Antibody Fv mutations against UPF0248 protein EF808_06915

The target is the archaeal UPF0248 protein EF808_06915: MRAREMLNKLKWHPDYEARRYTVVYLHRGAPRNERAIAFEDIDELCTSDFRIVREDGIESYIPYHRVLRIEGPDGKVVWRKRPPPTT

The starting Fv, numbered sequentially along each chain, is: VH: QVQLQQSGPRLVRPSQTLSLTCAISGDSVNSLSYMWSWIRQSPSRGLEWLGRTLYYGEWLNYYAVSVKSRITVNPDTSRNQFTLQLNSVTPEDTALYYCARTKMSMKIYGGFDYWGQGTLVTVSS VL: QSALTQPASVSGSPGQSITISCTGTSSNIGLYKYVSWYQQHPDKAPKVLLYDVSKRPSGVSSRFSGSKSGNTASLTISGLQAEDQADYHCSSMDKNHLDVFGGGTKLTVL

Co-folded model of the target and the binder:
């Protein structure tokens, strides 16, 4: 399952409460090159990226391929990006 | 441009299954951006949403409570279409049937932005 | 019985403004910004006028505006024109992600 598909599942599937999930994505310059955002703070799911509004009010577009994992309400990983093929 | 083209029989006998098809051009039925609905209209009930199918990596369906026990919406990626099946019809199912598209969005519900041409189905002996 | 209540009919004269109400519950209109409005001329499919309470798709006149307060959404048509004579429908999504429609309103332009 791809990151965009998992995000849409969290939104629409009746067994999930989307606001309880956290998305961790690659962000150069952040601690461990990672940044976390609550699912409820995602502004829109676009074709190749999702949009967030940063604290300064500026919109950022994060490509889905930069999503590393999605964490549930207990901090456990419910989705993880597959590593690229070694070759 | 997106087009929704409907087809199916116009007369169905009571107790039979009503089957309608909505063929999509300009989009894919398994698009991660859109949901696909069936809506019907009658003088006594107005517009009535029946159900939808959507794809997020797996197919997910939602059905109106009033028809949930009788309805199935089936996507077909090979023909790029989706179908309505409504079992055990009665004359109360006589209506003008539409298919329609909705954009999937986190915080914005786009409404039904594209509609098929409509198919008038009469349920009568 | 429609899940959302609209007046059965509304009338106005050319150039006037009219407002059509759509009343639901705290589980649909009062819960989400998922309110849409549709115009339907005779023998035609409905056409979306507004979505997300007040947003207009490309090609929809700015004479159409929308708002929401509590469990009631409103469609306002300003500068009424003869071609605005049609049926108008509201819709929303409830807490279970099921779509619901109003009963429809026939607008007559006198």
């Amino acid at each position: 399952m791809r990151a965009r598909e998992m995000l849409n599942k969290l939104k629409w599937h009746p067994d999930y409460e989307a606001r309880r999930y956290t998305v961790v994505y690659l962000h150069r310059g952040a601690p461990r090159n990672e940044r976390a955002i609550a699912f409820e703070d995602i502004d829109e799911l676009c074709t190749s990226d999702f949009r967030i509004v940063r604290e300064d009010g500026i919109e950022s577009y994060i490509p889905y391929h930069r999503v590393l994992r999605i964490e549930g309400p207990d901090g456990k990983v419910v989705w993880r990006k597959r590593p690229p093929p070694t070759t | 441009q997106v087009q929704l083209q409907q087809s199916g029989p116009r007369l169905v006998r009571p107790s039979q299954t009503l089957s309608l098809t909505c063929a999509i051009s300009g989009d894919s039925v398994n698009s991660l951006s859109y949901m696909w609905s069936w809506i019907r209209q009658s003088p006594s009930r107005g517009l009535e949403w029946l159900g939808r199918t959507l794809y997020y990596g797996e197919w997910l369906n939602y059905y109106a409570v009033s028809v949930k026990s009788r309805i199935t919406v089936n996507p077909d990626t090979s023909r790029n279409q989706f179908t309505l099946q409504l079992n055990s019809v009665t004359p109360e199912d006589t209506a003008l049937y539409y298919c329609a598209r909705t954009k999937m969005s986190m915080k914005i519900y786009g409404g039904f932005d594209y509609w098929g041409q409509g198919t008038l189905v009469t349920v009568s002996s | 019985q429609s899940a959302l209540t609209q007046p059965a009919s509304v009338s106005g004269s050319p150039g006037q403004s009219i407002t059509i109400s759509c009343t639901g519950t705290s589980s649909n209109i009062g819960l989400y910004k998922y309110v849409s409005w549709y115009q339907q001329h005779p023998d035609k499919a409905p056409k979306v006028l507004l979505y997300d309470v007040s947003k207009r798709p490309s090609g929809v006149s700015s004479r159409f505006s929308g708002s929401k307060s509590g469990n009631t959404a409103s469609l306002t048509i300003s500068g009424l024109q003869a071609e605005d004579q049609a049926d108008y429908h509201c819709s929303s999504m409830d807490k279970n992600h099921l779509d619901v429609f109003g009963g429809g309103t026939k607008l007559t332009v006198l």

Every structure and binding effect described here is a computed prediction, not a measurement.

Q: Is the target predicted to be bound less tightly after heavy M106D?

A: Yes, far less tightly, so the starting design remains the incumbent, the best so far. In CDR-H3, heavy M106 rests against target K11, F39, I42, E44 and L45 and makes a backbone hydrogen bond to K11. The mutant cannot be placed reliably on the target. Aspartate probably gives up the hydrophobic packing while bringing a negative charge close to target E44.

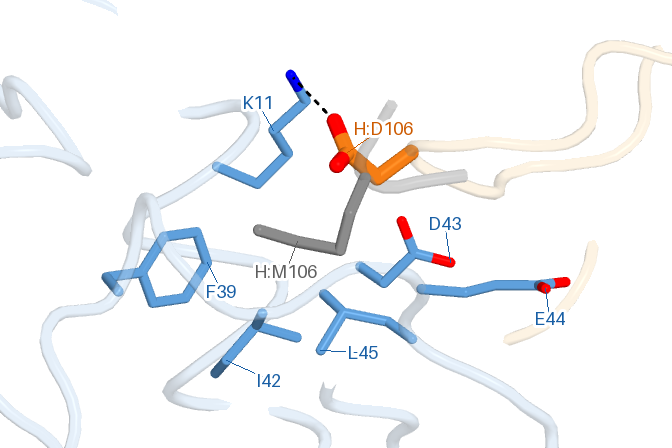
Heavy M106D, with the old side chain in gray, the new one in orange, and target K11, F39, I42, D43, E44 and L45 in blue. The close-ups each come from a single predicted structure, whose polar contacts are dashed; the text follows the consensus of the predictions, so the two can differ.

Q: Does heavy S33R make the modelled binder stickier to the target?

A: No, it is predicted to be far less sticky. Heavy S33, in CDR-H1, forms a hydrogen bond with target R4. The mutant has no dependable binding geometry, but a bulky, positive arginine would plausibly crowd and repel the target's own.

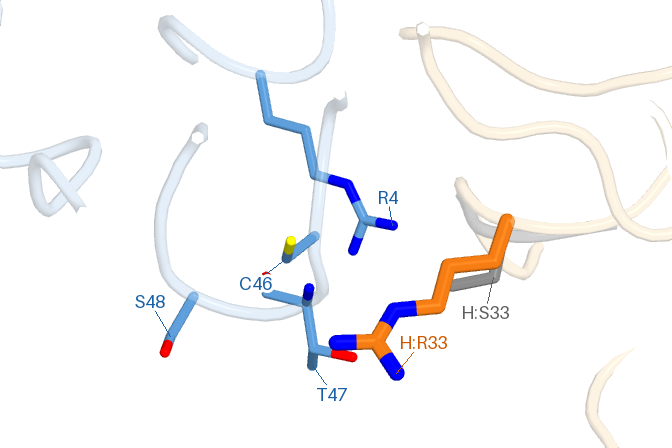
Heavy S33R, laid onto the earlier design's pose, near target R4, C46, T47 and S48.

Q: Does heavy M35E leave predicted binding better or worse than the incumbent's?

A: Far worse. Heavy M35, in CDR-H1, is one of several residues gathered around target W12, which sits in a helix. The mutant's contacts are uncertain. Methionine can mould itself to an indole ring, whereas glutamate would likely pay heavily to shed its water in such a nonpolar spot.

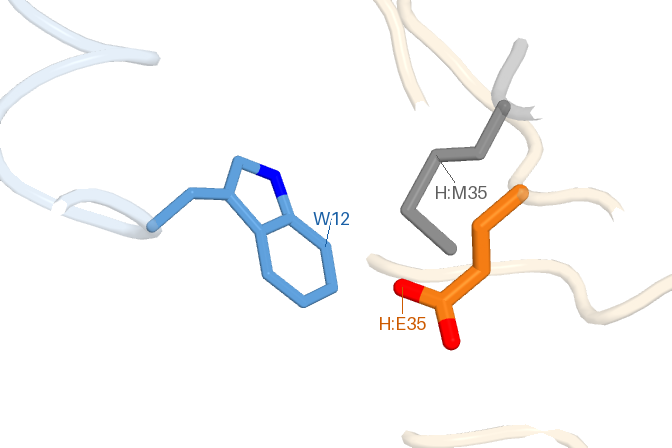
Heavy M35E beside target W12.

Q: Is heavy G57N expected to raise, lower or preserve binding?

A: It lowers predicted binding sharply. Heavy G57, in CDR-H2, only grazes target E5, and no trustworthy complex emerges for the mutant, so the contacts do not explain the loss. The loop may need glycine's backbone freedom or lack room for a side chain.

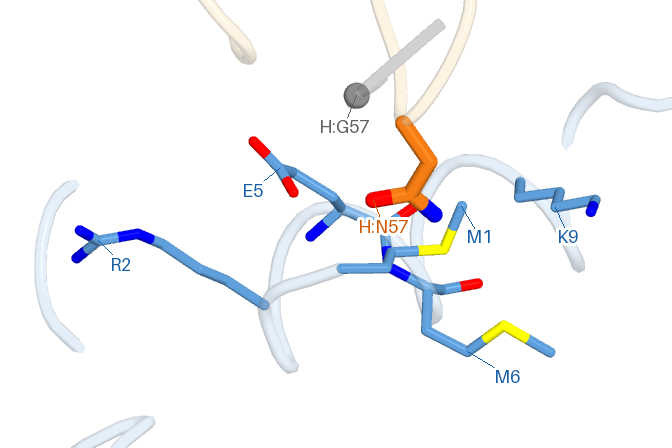
Heavy G57N, overlaid on the earlier design's pose, with target M1, R2, E5, M6 and K9.

Q: How does the heavy S33D mutant rank against the incumbent in predicted binding?

A: About level, so serine stays. The hydrogen bond to target R4 becomes a salt bridge, while heavy Y56 loses its contact with target H13. Aspartate seems to suit the neighbouring positive charge much better than arginine does, but the cost of desolvating it, or the lost packing, may cancel any advantage over serine.

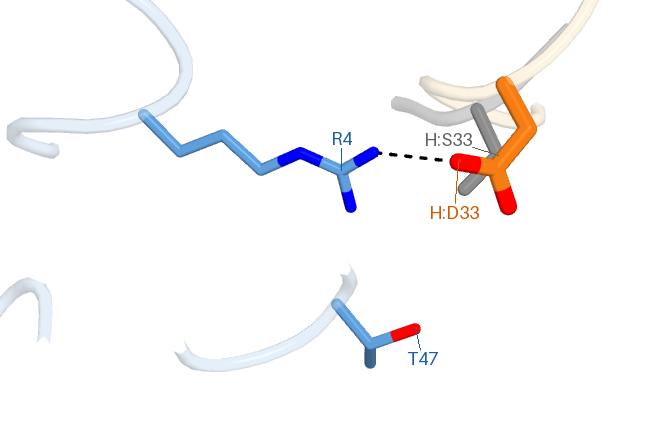
Heavy S33D with target R4 and T47.

Q: Is the target expected to be held less tightly after heavy S105T?

A: Yes, less tightly. Heavy S105, in CDR-H3, hydrogen-bonds to target K11 through its backbone. Threonine keeps the hydroxyl but adds a methyl branch near the main chain, which might disturb the loop's shape. This is tentative, because the mutant's position on the target is unresolved.

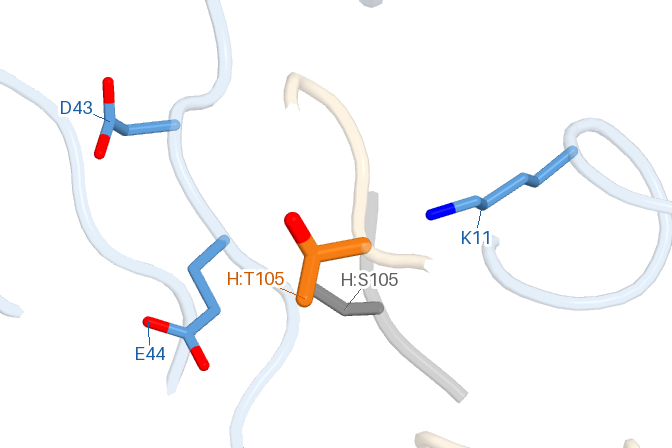
Heavy S105T near target K11, D43 and E44.

Q: Is heavy R52G predicted to make this binder stickier?

A: No, much less sticky. Heavy R52, in CDR-H2, has only a glancing contact with target W12, too little to account for the drop, and the mutant settles into no convincing arrangement. The arginine may support neighbouring binder residues in a way glycine cannot.

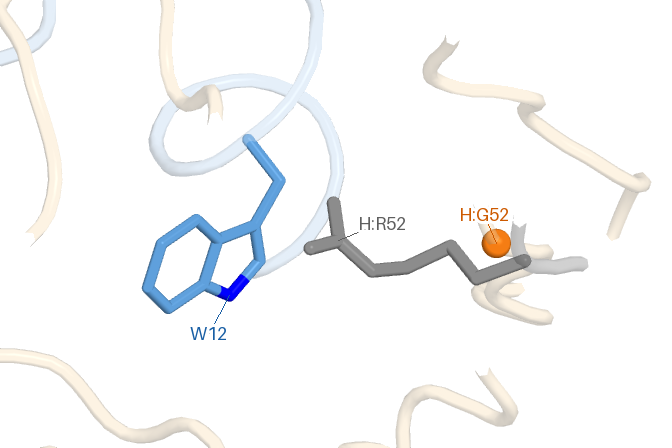
Heavy R52G beside target W12.

Q: With heavy R52N, is computed binding better or worse than the incumbent's?

A: Worse, and the starting design still stands. The light touch on target W12 again gives way to an uncertain complex. The penalty is smaller than with glycine, which suggests that a short polar side chain fills part of arginine's role but lacks its reach or charge.

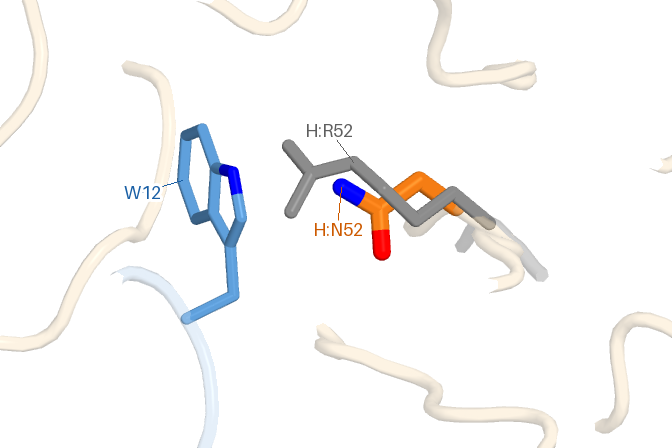
Heavy R52N next to target W12.

Q: Does heavy Y56F raise, lower or preserve predicted binding?

A: It raises it, and this mutant becomes the incumbent. In CDR-H2, heavy Y56 lies against target M1, N8, K9 and H13. Phenylalanine keeps the last three and trades M1 for E5. Without the hydroxyl, the ring may sit more comfortably along the target helix.

Other contacts shift too. Heavy L32 gains a backbone hydrogen bond to target N8, heavy S105 exchanges its backbone bond to target K11 for a hydrogen bond to E44, and heavy M106 leaves target I42. The benefit may therefore extend beyond the ring itself.

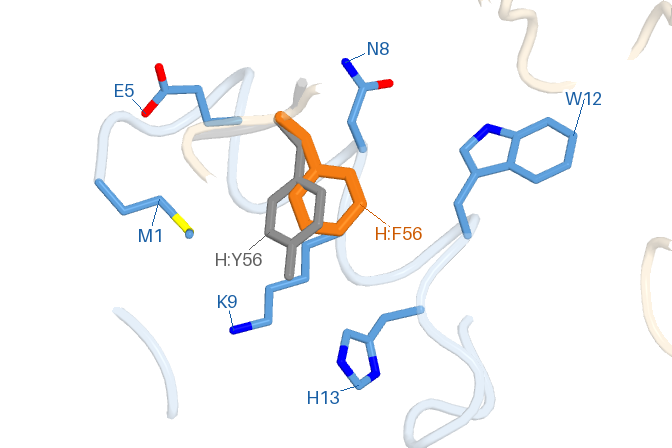
Heavy Y56F among target M1, E5, N8, K9, W12 and H13.

Q: Where does the light Y34P mutant rank against the incumbent in computed binding?

A: Above it, so the mutation is carried forward with heavy Y56F. Light Y34, in CDR-L1, hydrogen-bonds to target K11, whereas proline makes no lasting contact with the target. Losing a bond does not explain the gain. Proline may favorably shape the loop, or removing the large ring may give its neighbours room.

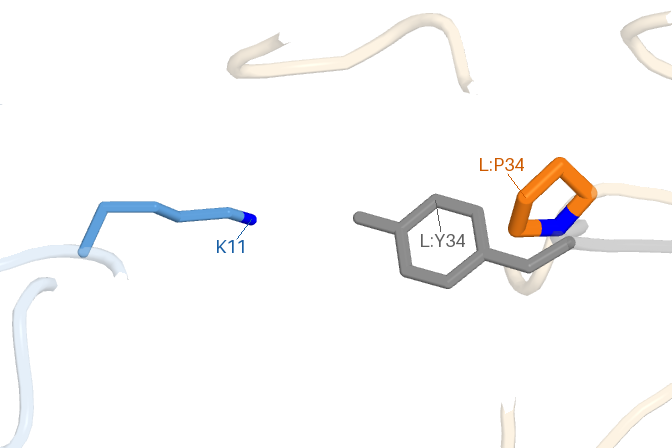
Light Y34P with target K11.

Q: Is the modelled grip on the target looser after heavy F56Y?

A: Yes, looser, so phenylalanine stays. The restored tyrosine touches target N8 and K9 but not E5 or H13. Heavy L32 loses its backbone hydrogen bond to target N8, and heavy E58 loses both its packing and its salt bridge with target K9. The hydroxyl thus appears unfavorable with either tyrosine or proline at light position 34.

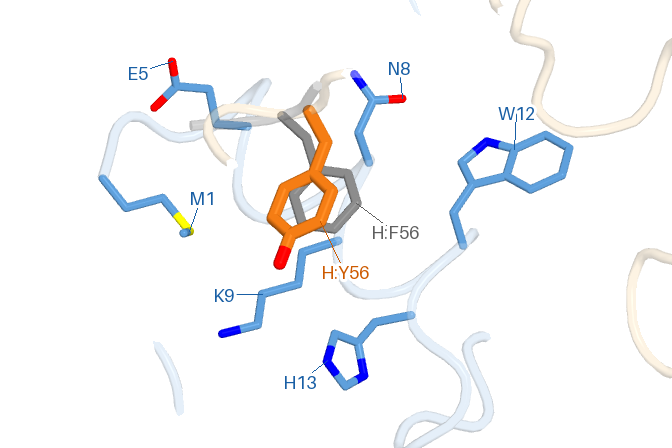
Heavy F56Y among target M1, E5, N8, K9, W12 and H13.

Q: Is heavy S105K expected to make the binder stickier to the target?

A: No, far less sticky. Lysine replaces serine's hydrogen bond to target E44 with a salt bridge, but heavy K103 loses its own bridge to that glutamate. Heavy E58 also stops packing against target K9, although heavy Y62 gains packing with target W12. The two binder lysines may compete for one partner, so the added charge displaces an existing interaction.

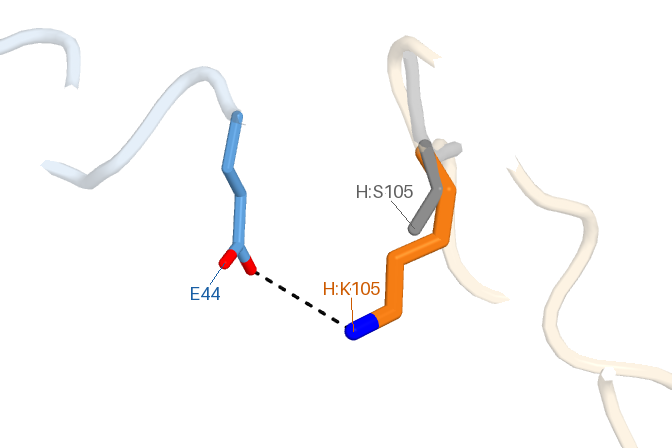
Heavy S105K beside target E44.

Q: Does heavy S105R leave modelled binding better or worse than the incumbent's?

A: Neither; it looks about equal, and serine is kept. Arginine forms a salt bridge with target E44 and also lies against it, while heavy M104 gains contact with target W12. As with lysine, the heavy K103 bridge and the heavy E58 packing disappear, so those losses alone cannot explain lysine's result. Arginine's broad guanidinium group and the added packing may compensate where lysine does not.

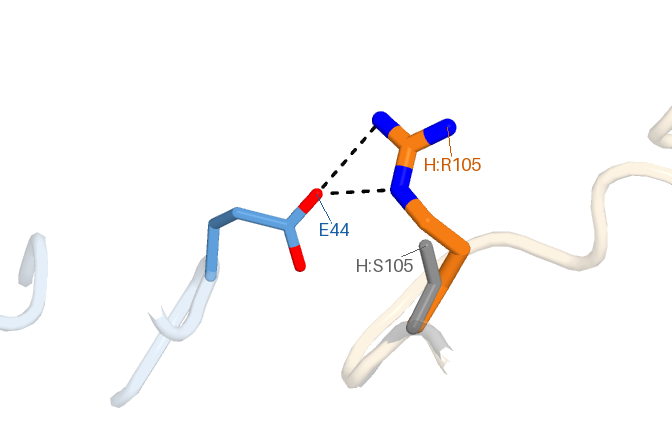
Heavy S105R next to target E44.

Q: Is heavy F56T predicted to raise, lower or preserve binding?

A: It lowers it. Threonine still meets target N8 and K9 but misses E5 and H13. Heavy L60 shifts from target P14 to H13, and heavy M104 picks up target W12, without making up the difference. A small polar side chain probably cannot cover the surface that the phenyl ring spans.

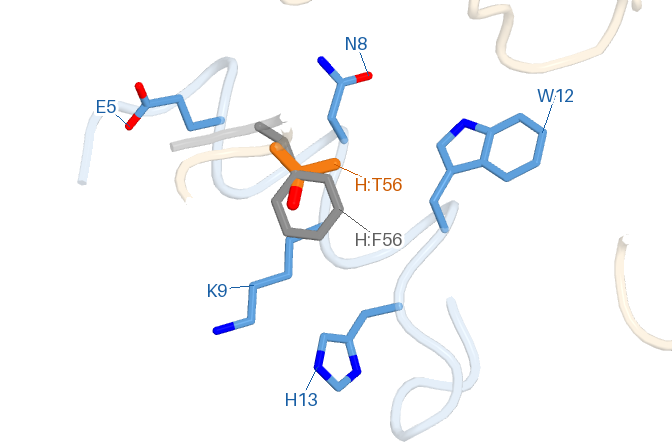
Heavy F56T with target E5, N8, K9, W12 and H13.

Q: How should the light H97D mutant be ranked against the incumbent for expected binding?

A: Far below it. Light H97, in CDR-L3, leans on target W12, and with aspartate no binding mode is well supported. Replacing a ring with a short carboxylate probably removes that packing and leaves a charge beside the indole, much as heavy M35E would.

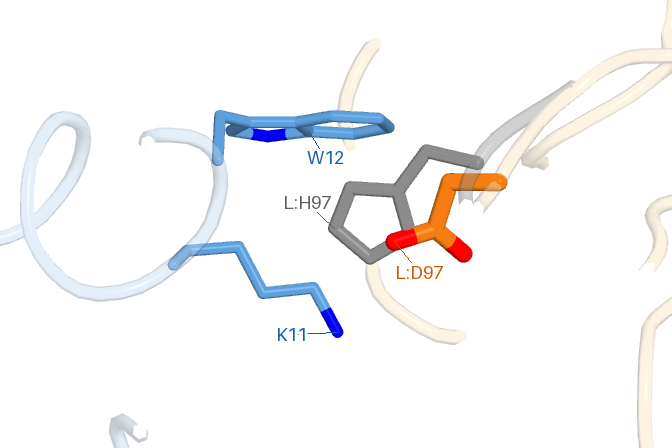
Light H97D, laid onto the earlier design's pose, with target K11 and W12.

The best design overall carries heavy Y56F and light Y34P: VH: QVQLQQSGPRLVRPSQTLSLTCAISGDSVNSLSYMWSWIRQSPSRGLEWLGRTLYFGEWLNYYAVSVKSRITVNPDTSRNQFTLQLNSVTPEDTALYYCARTKMSMKIYGGFDYWGQGTLVTVSS VL: QSALTQPASVSGSPGQSITISCTGTSSNIGLYKPVSWYQQHPDKAPKVLLYDVSKRPSGVSSRFSGSKSGNTASLTISGLQAEDQADYHCSSMDKNHLDVFGGGTKLTVL

It is predicted to bind far better than the starting design, with moderate confidence in its modelled interface.

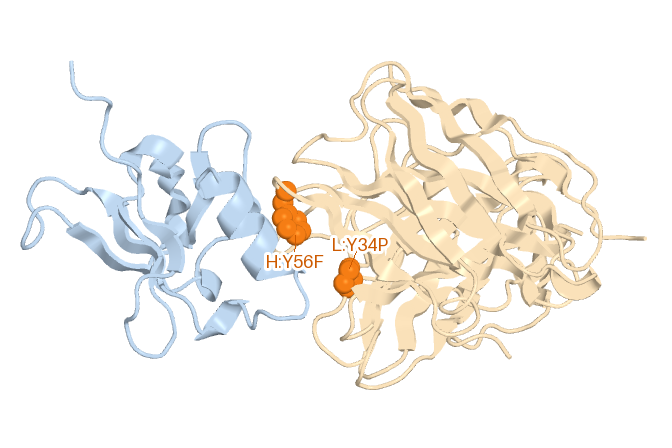
The whole final complex, with the target in pale blue, the binder in pale orange, and heavy F56 and light P34 as orange spheres.

The predictions favor a binder that surrounds target W12 with nonpolar or aromatic side chains, here heavy M35, L54 and L60 and light M93 and H97, while heavy Y62 hydrogen-bonds to its backbone. Along target E5, N8, K9 and H13, heavy position 56 does better with phenylalanine than with tyrosine or threonine. Heavy M106 supplies a long hydrophobic side chain for the patch around target F39 and L45. Light position 34 fares better as proline, even without a steady contact.

Polar contacts complete the modelled interface: heavy E58 pairs with target K9, heavy K103 and S105 with target E44, and heavy S33 with target R4. Aspartate at heavy 33 and arginine at heavy 105 are tolerated, but their salt bridges bring no net gain. The predictions argue against acidic replacements at heavy 35, heavy 106 and light 97, arginine facing target R4, and lysine or threonine at heavy 105. They also favor keeping heavy R52 and G57, however little those residues touch the target.